Q: The target is a HotDog ACOT-type domain-containing protein from Amylolactobacillus.

Target sequence: MRVKDTIDIHHFKVEQADLNHLGILFGGKLLAKIDSSLAGSVKKMTNERAVTGSVDKVRFIKALALGEEVTIKSMVSGHSDRVIEVLGLIYNGEHELAAYAMLTFVVLNKQVKLPELVPETEFEANLIAGFLKRAELSQALHNEIKTELTTRDERDI

Starting nanobody, numbered sequentially rather than by an antibody scheme: QVQLVESGGSLVQPGGSLRLSCAASGRTDIIGAIGWFRQAPGKEREFVAAIYWSSGSTNYADSAKGRFTLSRDNTKNTVYLQMNSLKPDDTAVYYCAADLMPRKTFKPEYMDYWGQGTQVTVSS

The predicted pose of the binder on its target:
Amino acid sequence: MRVKDTIDIHHFKVEQADLNHLGILFGGKLLAKIDSSLAGSVKKMTNERAVTGSVDKVRFIKALALGEEVTIKSMVSGHSDRVIEVLGLIYNGEHELAAYAMLTFVVLNKQVKLPELVPETEFEANLIAGFLKRAELSQALHNEIKTELTTRDERDI
Amino acid sequence: QVQLVESGGSLVQPGGSLRLSCAASGRTDIIGAIGWFRQAPGKEREFVAAIYWSSGSTNYADSAKGRFTLSRDNTKNTVYLQMNSLKPDDTAVYYCAADLMPRKTFKPEYMDYWGQGTQVTVSS
Repeated sequence: MRVKDTIDIHHFKVEQADLNHLGILFGGKLLAKIDSSLAGSVKKMTNERAVTGSVDKVRFIKALALGEEVTIKSMVSGHSDRVIEVLGLIYNGEHELAAYAMLTFVVLNKQVKLPELVPETEFEANLIAGFLKRAELSQALHNEIKTELTTRDERDI
Repeated sequence: QVQLVESGGSLVQPGGSLRLSCAASGRTDIIGAIGWFRQAPGKEREFVAAIYWSSGSTNYADSAKGRFTLSRDNTKNTVYLQMNSLKPDDTAVYYCAADLMPRKTFKPEYMDYWGQGTQVTVSS
């Protein structure tokens, strides 16, 4: 399977109900759009059910204003046996990058066979090659937090 | 991946009306906007009007404002260009085009897919 076969594109317009008190798109609303949109790239790779396993990184770069026509473009950036990492790029109405995201999805069928990804560009190849390091960093952070939580007692949160 | 088919081009008299259709098929779920462009003999392809696929927001060139109206039938994946008060200057081949990642400016070089075109002729 080519990396480009996992590309999905979603569009939405920023509505009045989506704004925070500063008059820009509420970050929680954008996160919901990112999660649902990036799941589209998972469905390009497998027909198996998958769930969001983690939100590994979201970086907000530019505010999104009322009436803005937003584009979310996503593709699979790497996978293991049951884990699918998806890169999302979020563009404002001027085609400027407003955010980027990296989410990890988990395929529920433990016996799933995922196809190999074939990169055709330098960017795709670098993105796929970087998957294992990103997964290690994510796991290391998770383990650090989990260790800190085990020191918690009733006087803590 | 996206196919576009224009229809409705015809010969009409000045002051007449005409409705063009653009039927989209294939991966219509990734379309950001549909634009109408036109090309008269010996001229560059120029922007006429565009509609955002999901929101229905429209944008018109100055030459189209007040005379042309875009609409979309959400159930048919079809965009319509209603052209009223037609003038000889409107004579051209009309093209629909799909823009997968639209910006507020609509230029021919930004379009990802093109239809075959439909001839509109306005003459006495």

A: All structures and binding outcomes here are computed, not measured.

Q: The binder's L100, in CDR3, packs against target I9 and makes a backbone hydrogen bond to H11. Would an L100→Q variant outcompete the starting design, our baseline?

A: No, it is predicted to lose badly, with no reliable pose. A polar amide is probably a poor substitute for leucine against the hydrophobic I9.

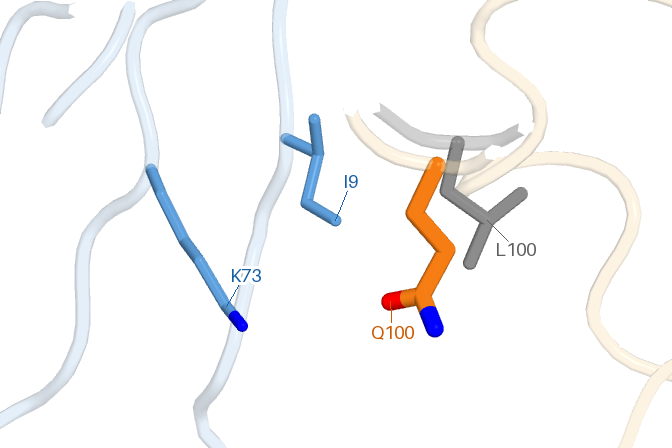
L100→Q near target I9 and K73, with the old side chain gray, the new one orange and target residues blue. Here and below, any dashes link polar atoms that lie close in one sampled model; only those that persist from model to model count as bonds in the text.

Q: R103, also in CDR3, rests against target E94 and H95 and hydrogen-bonds to H95. Is binding lower or higher after R103→I?

A: Much lower, the prediction says, and the binder's placement becomes uncertain. Isoleucine is shorter and cannot hydrogen-bond through its side chain, which likely suits this polar loop poorly.

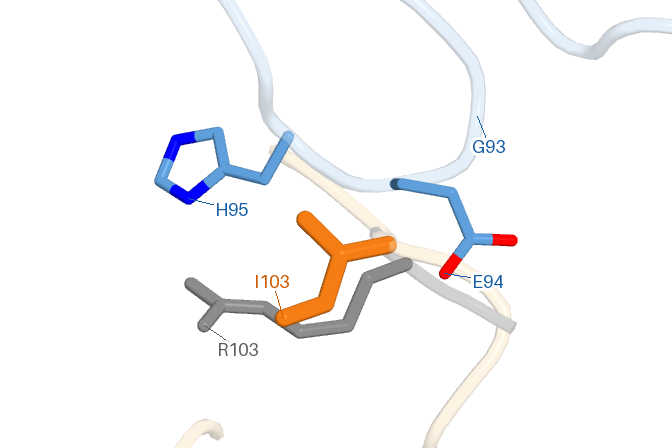
R103→I, overlaid on the earlier pose, with target G93, E94 and H95.

Q: M101 in CDR3 lies against target T71, K73, Y91 and H95. Is M101→Q deleterious?

A: Yes, severely so in the model, which finds no dependable arrangement. Glutamine is similar in length, so the likely problem is polarity where methionine offered nonpolar packing.

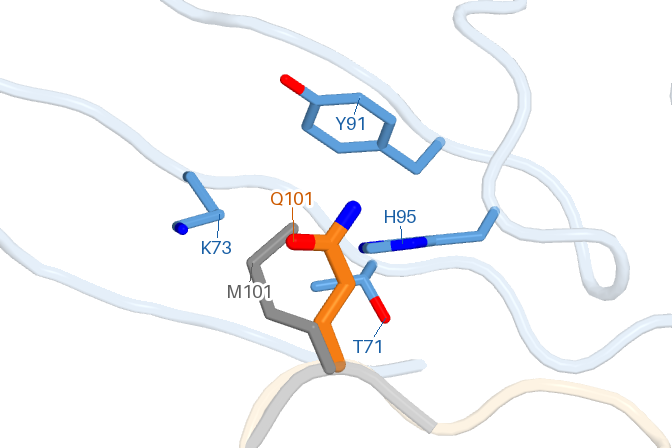
M101→Q with target T71, K73, Y91 and H95.

Q: I31 in CDR1 makes a backbone hydrogen bond to target H11. How does I31→E affect affinity?

A: Predicted affinity falls steeply, and no convincing pose emerges. A backbone bond need not depend on the side chain, so the contact alone doesn't explain this; charge may be unwelcome here.

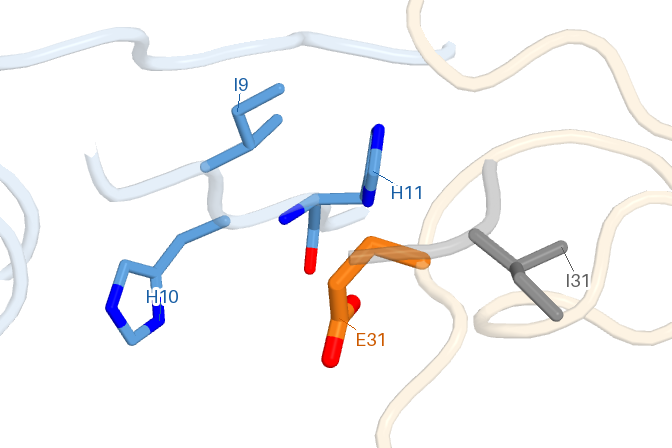
I31→E, overlaid on the earlier pose, with target I9, H10 and H11.

Q: S55 in CDR2 touches target K13 and hydrogen-bonds to E69. Does S55→D reduce the binder's hold?

A: Yes, the predicted hold is greatly reduced, with no clear docking position. Aspartate would replace a hydrogen-bond donor with a negative charge beside the acidic E69, and its extra size may matter too.

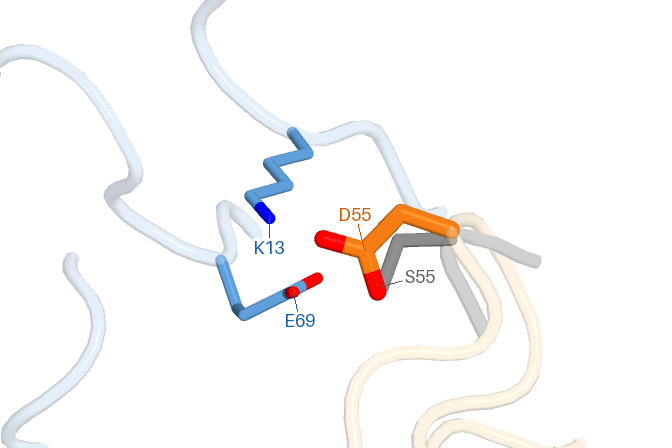
S55→D, overlaid on the earlier pose, with target K13 and E69.

Q: Nearby S57 hydrogen-bonds to both K13 and E69 of the target. Suppose S57→H were present. Would the binder be poorer?

A: Yes, it is expected to be far poorer, and its pose is unresolved. The ring may not fit where a small hydroxyl reached both partners.

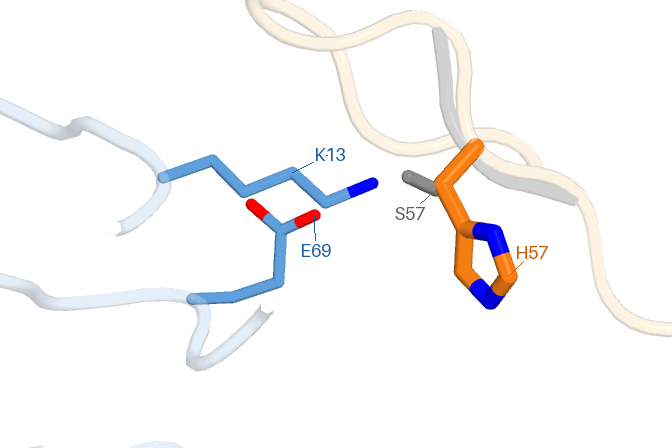
S57→H, overlaid on the earlier pose, with target K13 and E69.

Q: Back at S55, beside target K13 and E69, would the neutral S55→N variant outcompete the baseline?

A: No, it is predicted to lose heavily, again without a trustworthy pose. Charge alone therefore cannot account for both results here. Serine's small size or hydroxyl geometry is the likelier requirement.

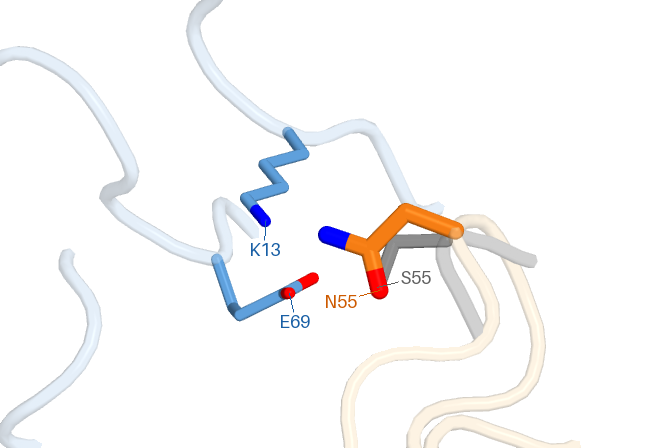
S55→N, overlaid on the earlier pose, with target K13 and E69.

Q: S57→Y keeps a hydroxyl at the position that links target K13 and E69. Is binding lower or higher?

A: Far lower by prediction, with no settled placement. Tyrosine carries its hydroxyl much farther out, and together with histidine it suggests there is little room for a ring.

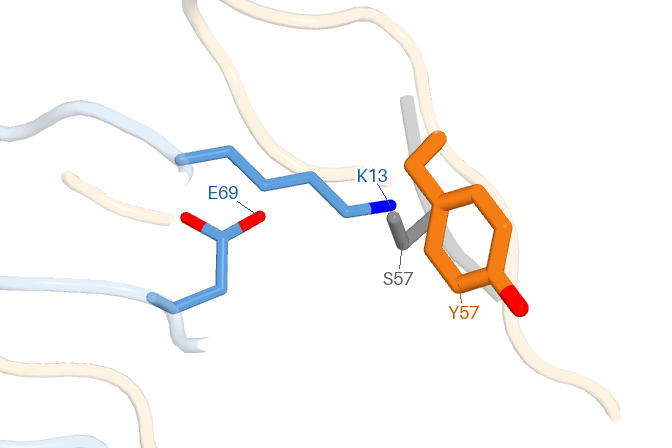
S57→Y with target K13 and E69.

Q: The binder's D29, in CDR1, sits near the like-charged D8 of the target. Is D29→H deleterious?

A: No, it is predicted to be strongly advantageous, and this variant becomes the baseline. H29 packs against D8 and hydrogen-bonds to it, plausibly turning repulsion into attraction. The binder's R27 also gains a hydrogen bond to the target's I7 backbone and contact with K44.

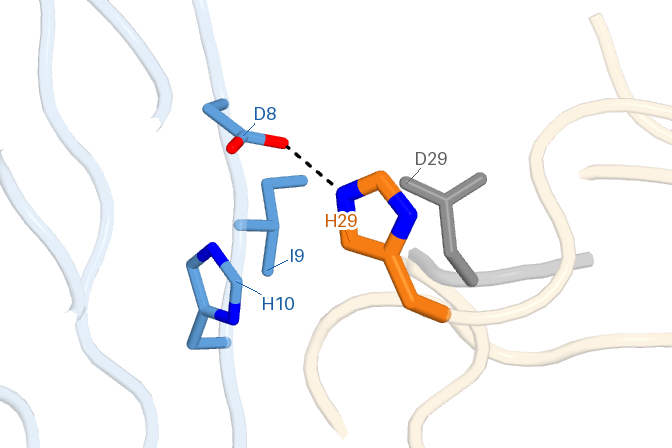
D29→H with target D8, I9 and H10.

Q: Besides that I7 bond, R27 in CDR1 forms a salt bridge with target D8 but presses against the positive K44. What does R27→E do to affinity?

A: Computed affinity increases, so E27 joins H29 in the baseline. Glutamate forms a salt bridge with K44, while losing the I7 bond and facing a like charge at D8. Pairing with K44 apparently matters more, perhaps because H29 already engages D8.

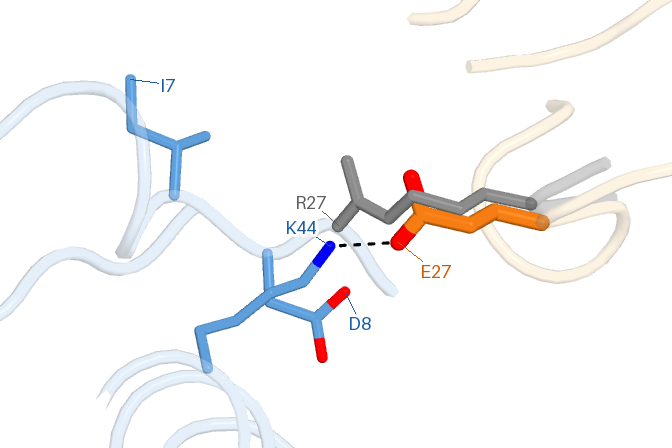
R27→E with target I7, D8 and K44.

Q: M101 now has a backbone hydrogen bond to target H95, alongside its packing on T71, K73, Y91 and H95. Does M101→F weaken the hold?

A: No, the modelled hold is about the same, and methionine stays. Phenylalanine touches the same residues and reaches I9, but lacks the backbone bond. The patch seems to accept either large nonpolar side chain.

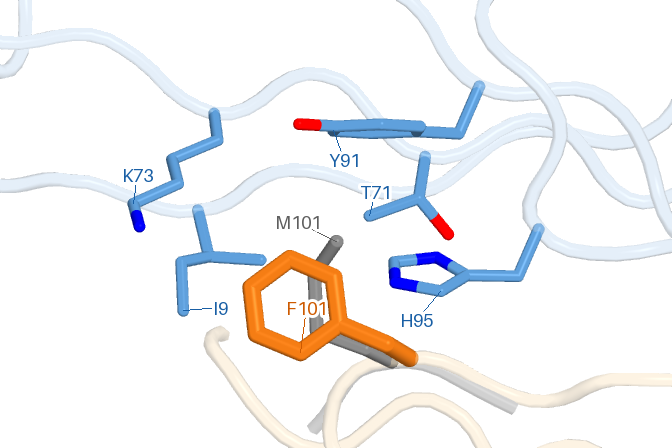
M101→F with target I9, T71, K73, Y91 and H95.

Q: In this baseline, the binder's I31 only grazes target H11. With I31→Y, would it be a poorer binder?

A: Yes, it is predicted to be poorer, so isoleucine stays. Y31 makes a backbone hydrogen bond to H11, so the contacts don't explain the decline.

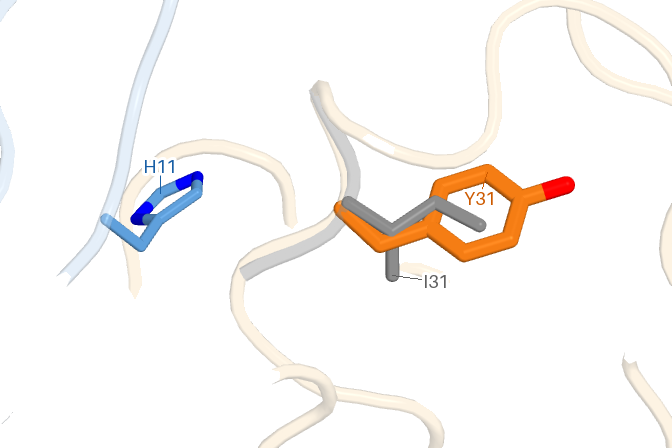
I31→Y with target H11.

Q: At that same light contact with target H11, would an I31→R variant outcompete the baseline?

A: No, it is expected to lose by a wide margin. R31 still just brushes H11, and E27 no longer sits near target D8, neither of which explains the loss. Since glutamate, tyrosine and arginine all fare worse, isoleucine may help shape CDR1 itself.

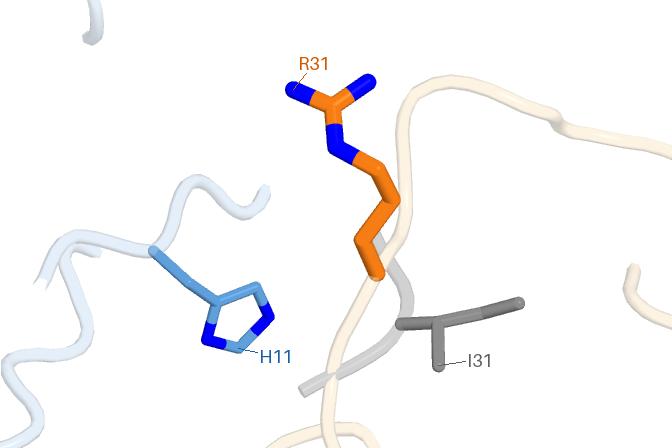
I31→R with target H11.

Q: P102 in CDR3 lightly touches target H11, T71, G93 and H95. Is binding lower or higher after P102→A?

A: Higher, according to the prediction, and A102 enters the baseline. Alanine makes only faint contact with H11, E69, T71 and G93. However, neighboring M101 gains a backbone hydrogen bond to target T71, while S57 loses its bond to E69. Removing proline's constraint may let the loop settle better.

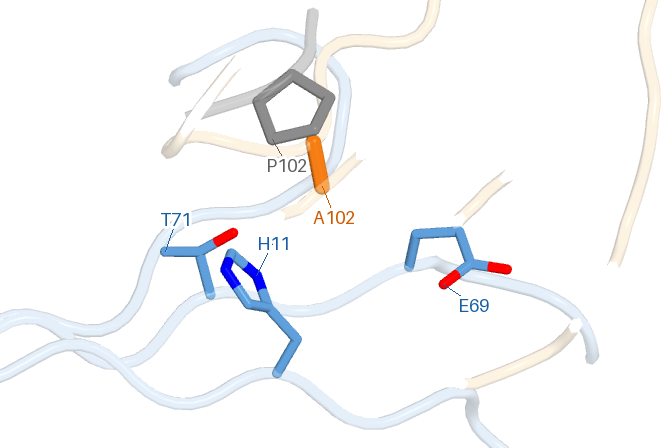
P102→A with target H11, E69 and T71.

Q: M101 now combines that T71 bond with packing on target T71, K73, Y91 and H95. Is M101→H deleterious?

A: Yes, it is predicted to be, and methionine remains. H101 keeps the T71 bond and adds one to K73, but packs only against H95. The binder's I30 and G32 also lose their backbone bonds to target H11. As with glutamine, polarity seems a poor trade for broad nonpolar contact.

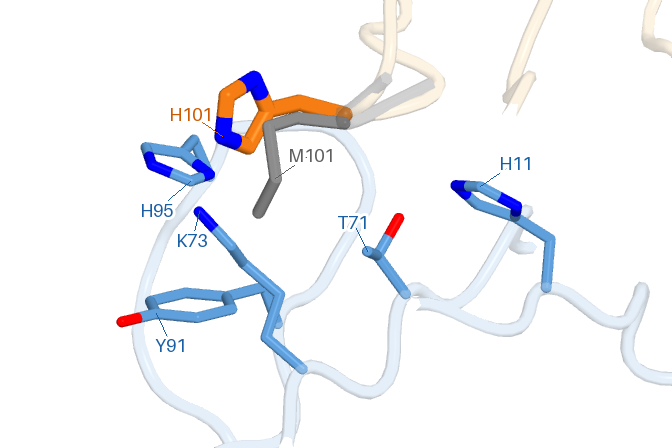
M101→H with target H11, T71, K73, Y91 and H95.

Q: I30 in CDR1 packs against target I9 and makes a backbone hydrogen bond to H11. How does I30→V affect affinity?

A: There is no discernible predicted effect, and the baseline keeps isoleucine. Valine still meets I9, although positions 30 and 32 lose their backbone bonds to H11. Preserving the hydrophobic contact may be enough.

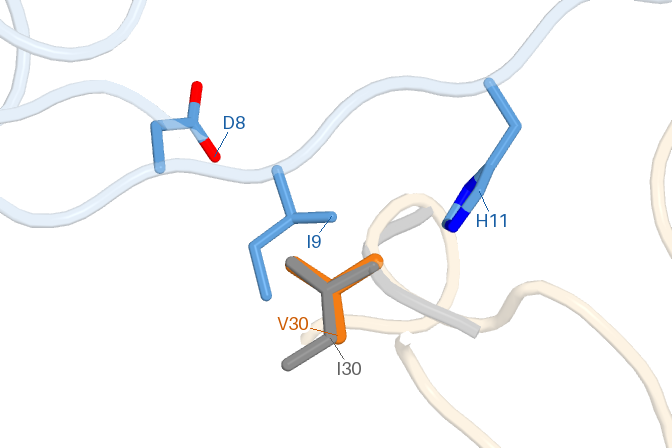
I30→V with target D8, I9 and H11.

Q: Which design is best overall?

A: The one carrying R27→E, D29→H and P102→A. It is predicted to bind far better than the start, with a confidently modelled interface.

Final sequence: QVQLVESGGSLVQPGGSLRLSCAASGETHIIGAIGWFRQAPGKEREFVAAIYWSSGSTNYADSAKGRFTLSRDNTKNTVYLQMNSLKPDDTAVYYCAADLMARKTFKPEYMDYWGQGTQVTVSS

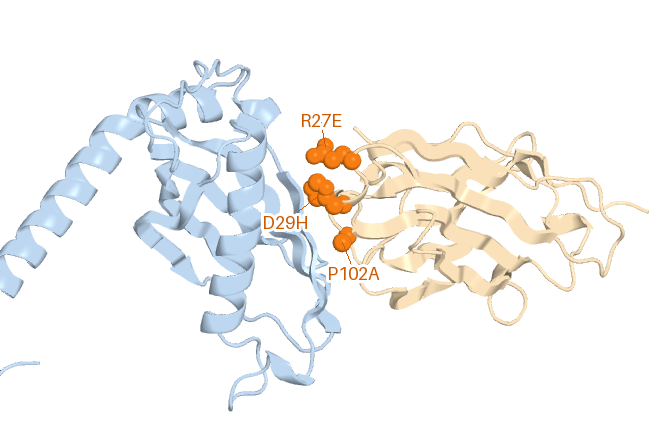
The final complex, with the target pale blue, the binder pale orange and the changed side chains as orange spheres.

Q: What does this target want from a binder?

A: The predictions favor nonpolar side chains against the target's strands: leucine at binder position 100 and isoleucine or valine at 30 against I9, and methionine or phenylalanine at 101 across T71, K73, Y91 and H95. Backbone hydrogen bonds to target H11 and T71 accompany this packing, and alanine is preferred to proline at binder position 102.

Around that center, they favor matched polar partners: binder H29 for target D8, E27 for K44, small serines at 55 and 57 by K13 and E69, and R103 against H95. The binder's K104, never varied, forms modelled salt bridges with target E68 and E94.

The predictions argue against polar replacements at binder positions 100 and 101, larger side chains at 55 and 57, isoleucine at 103, and an acid at 29. They also favor keeping I31 over charged or aromatic replacements, however modest its direct contact looks.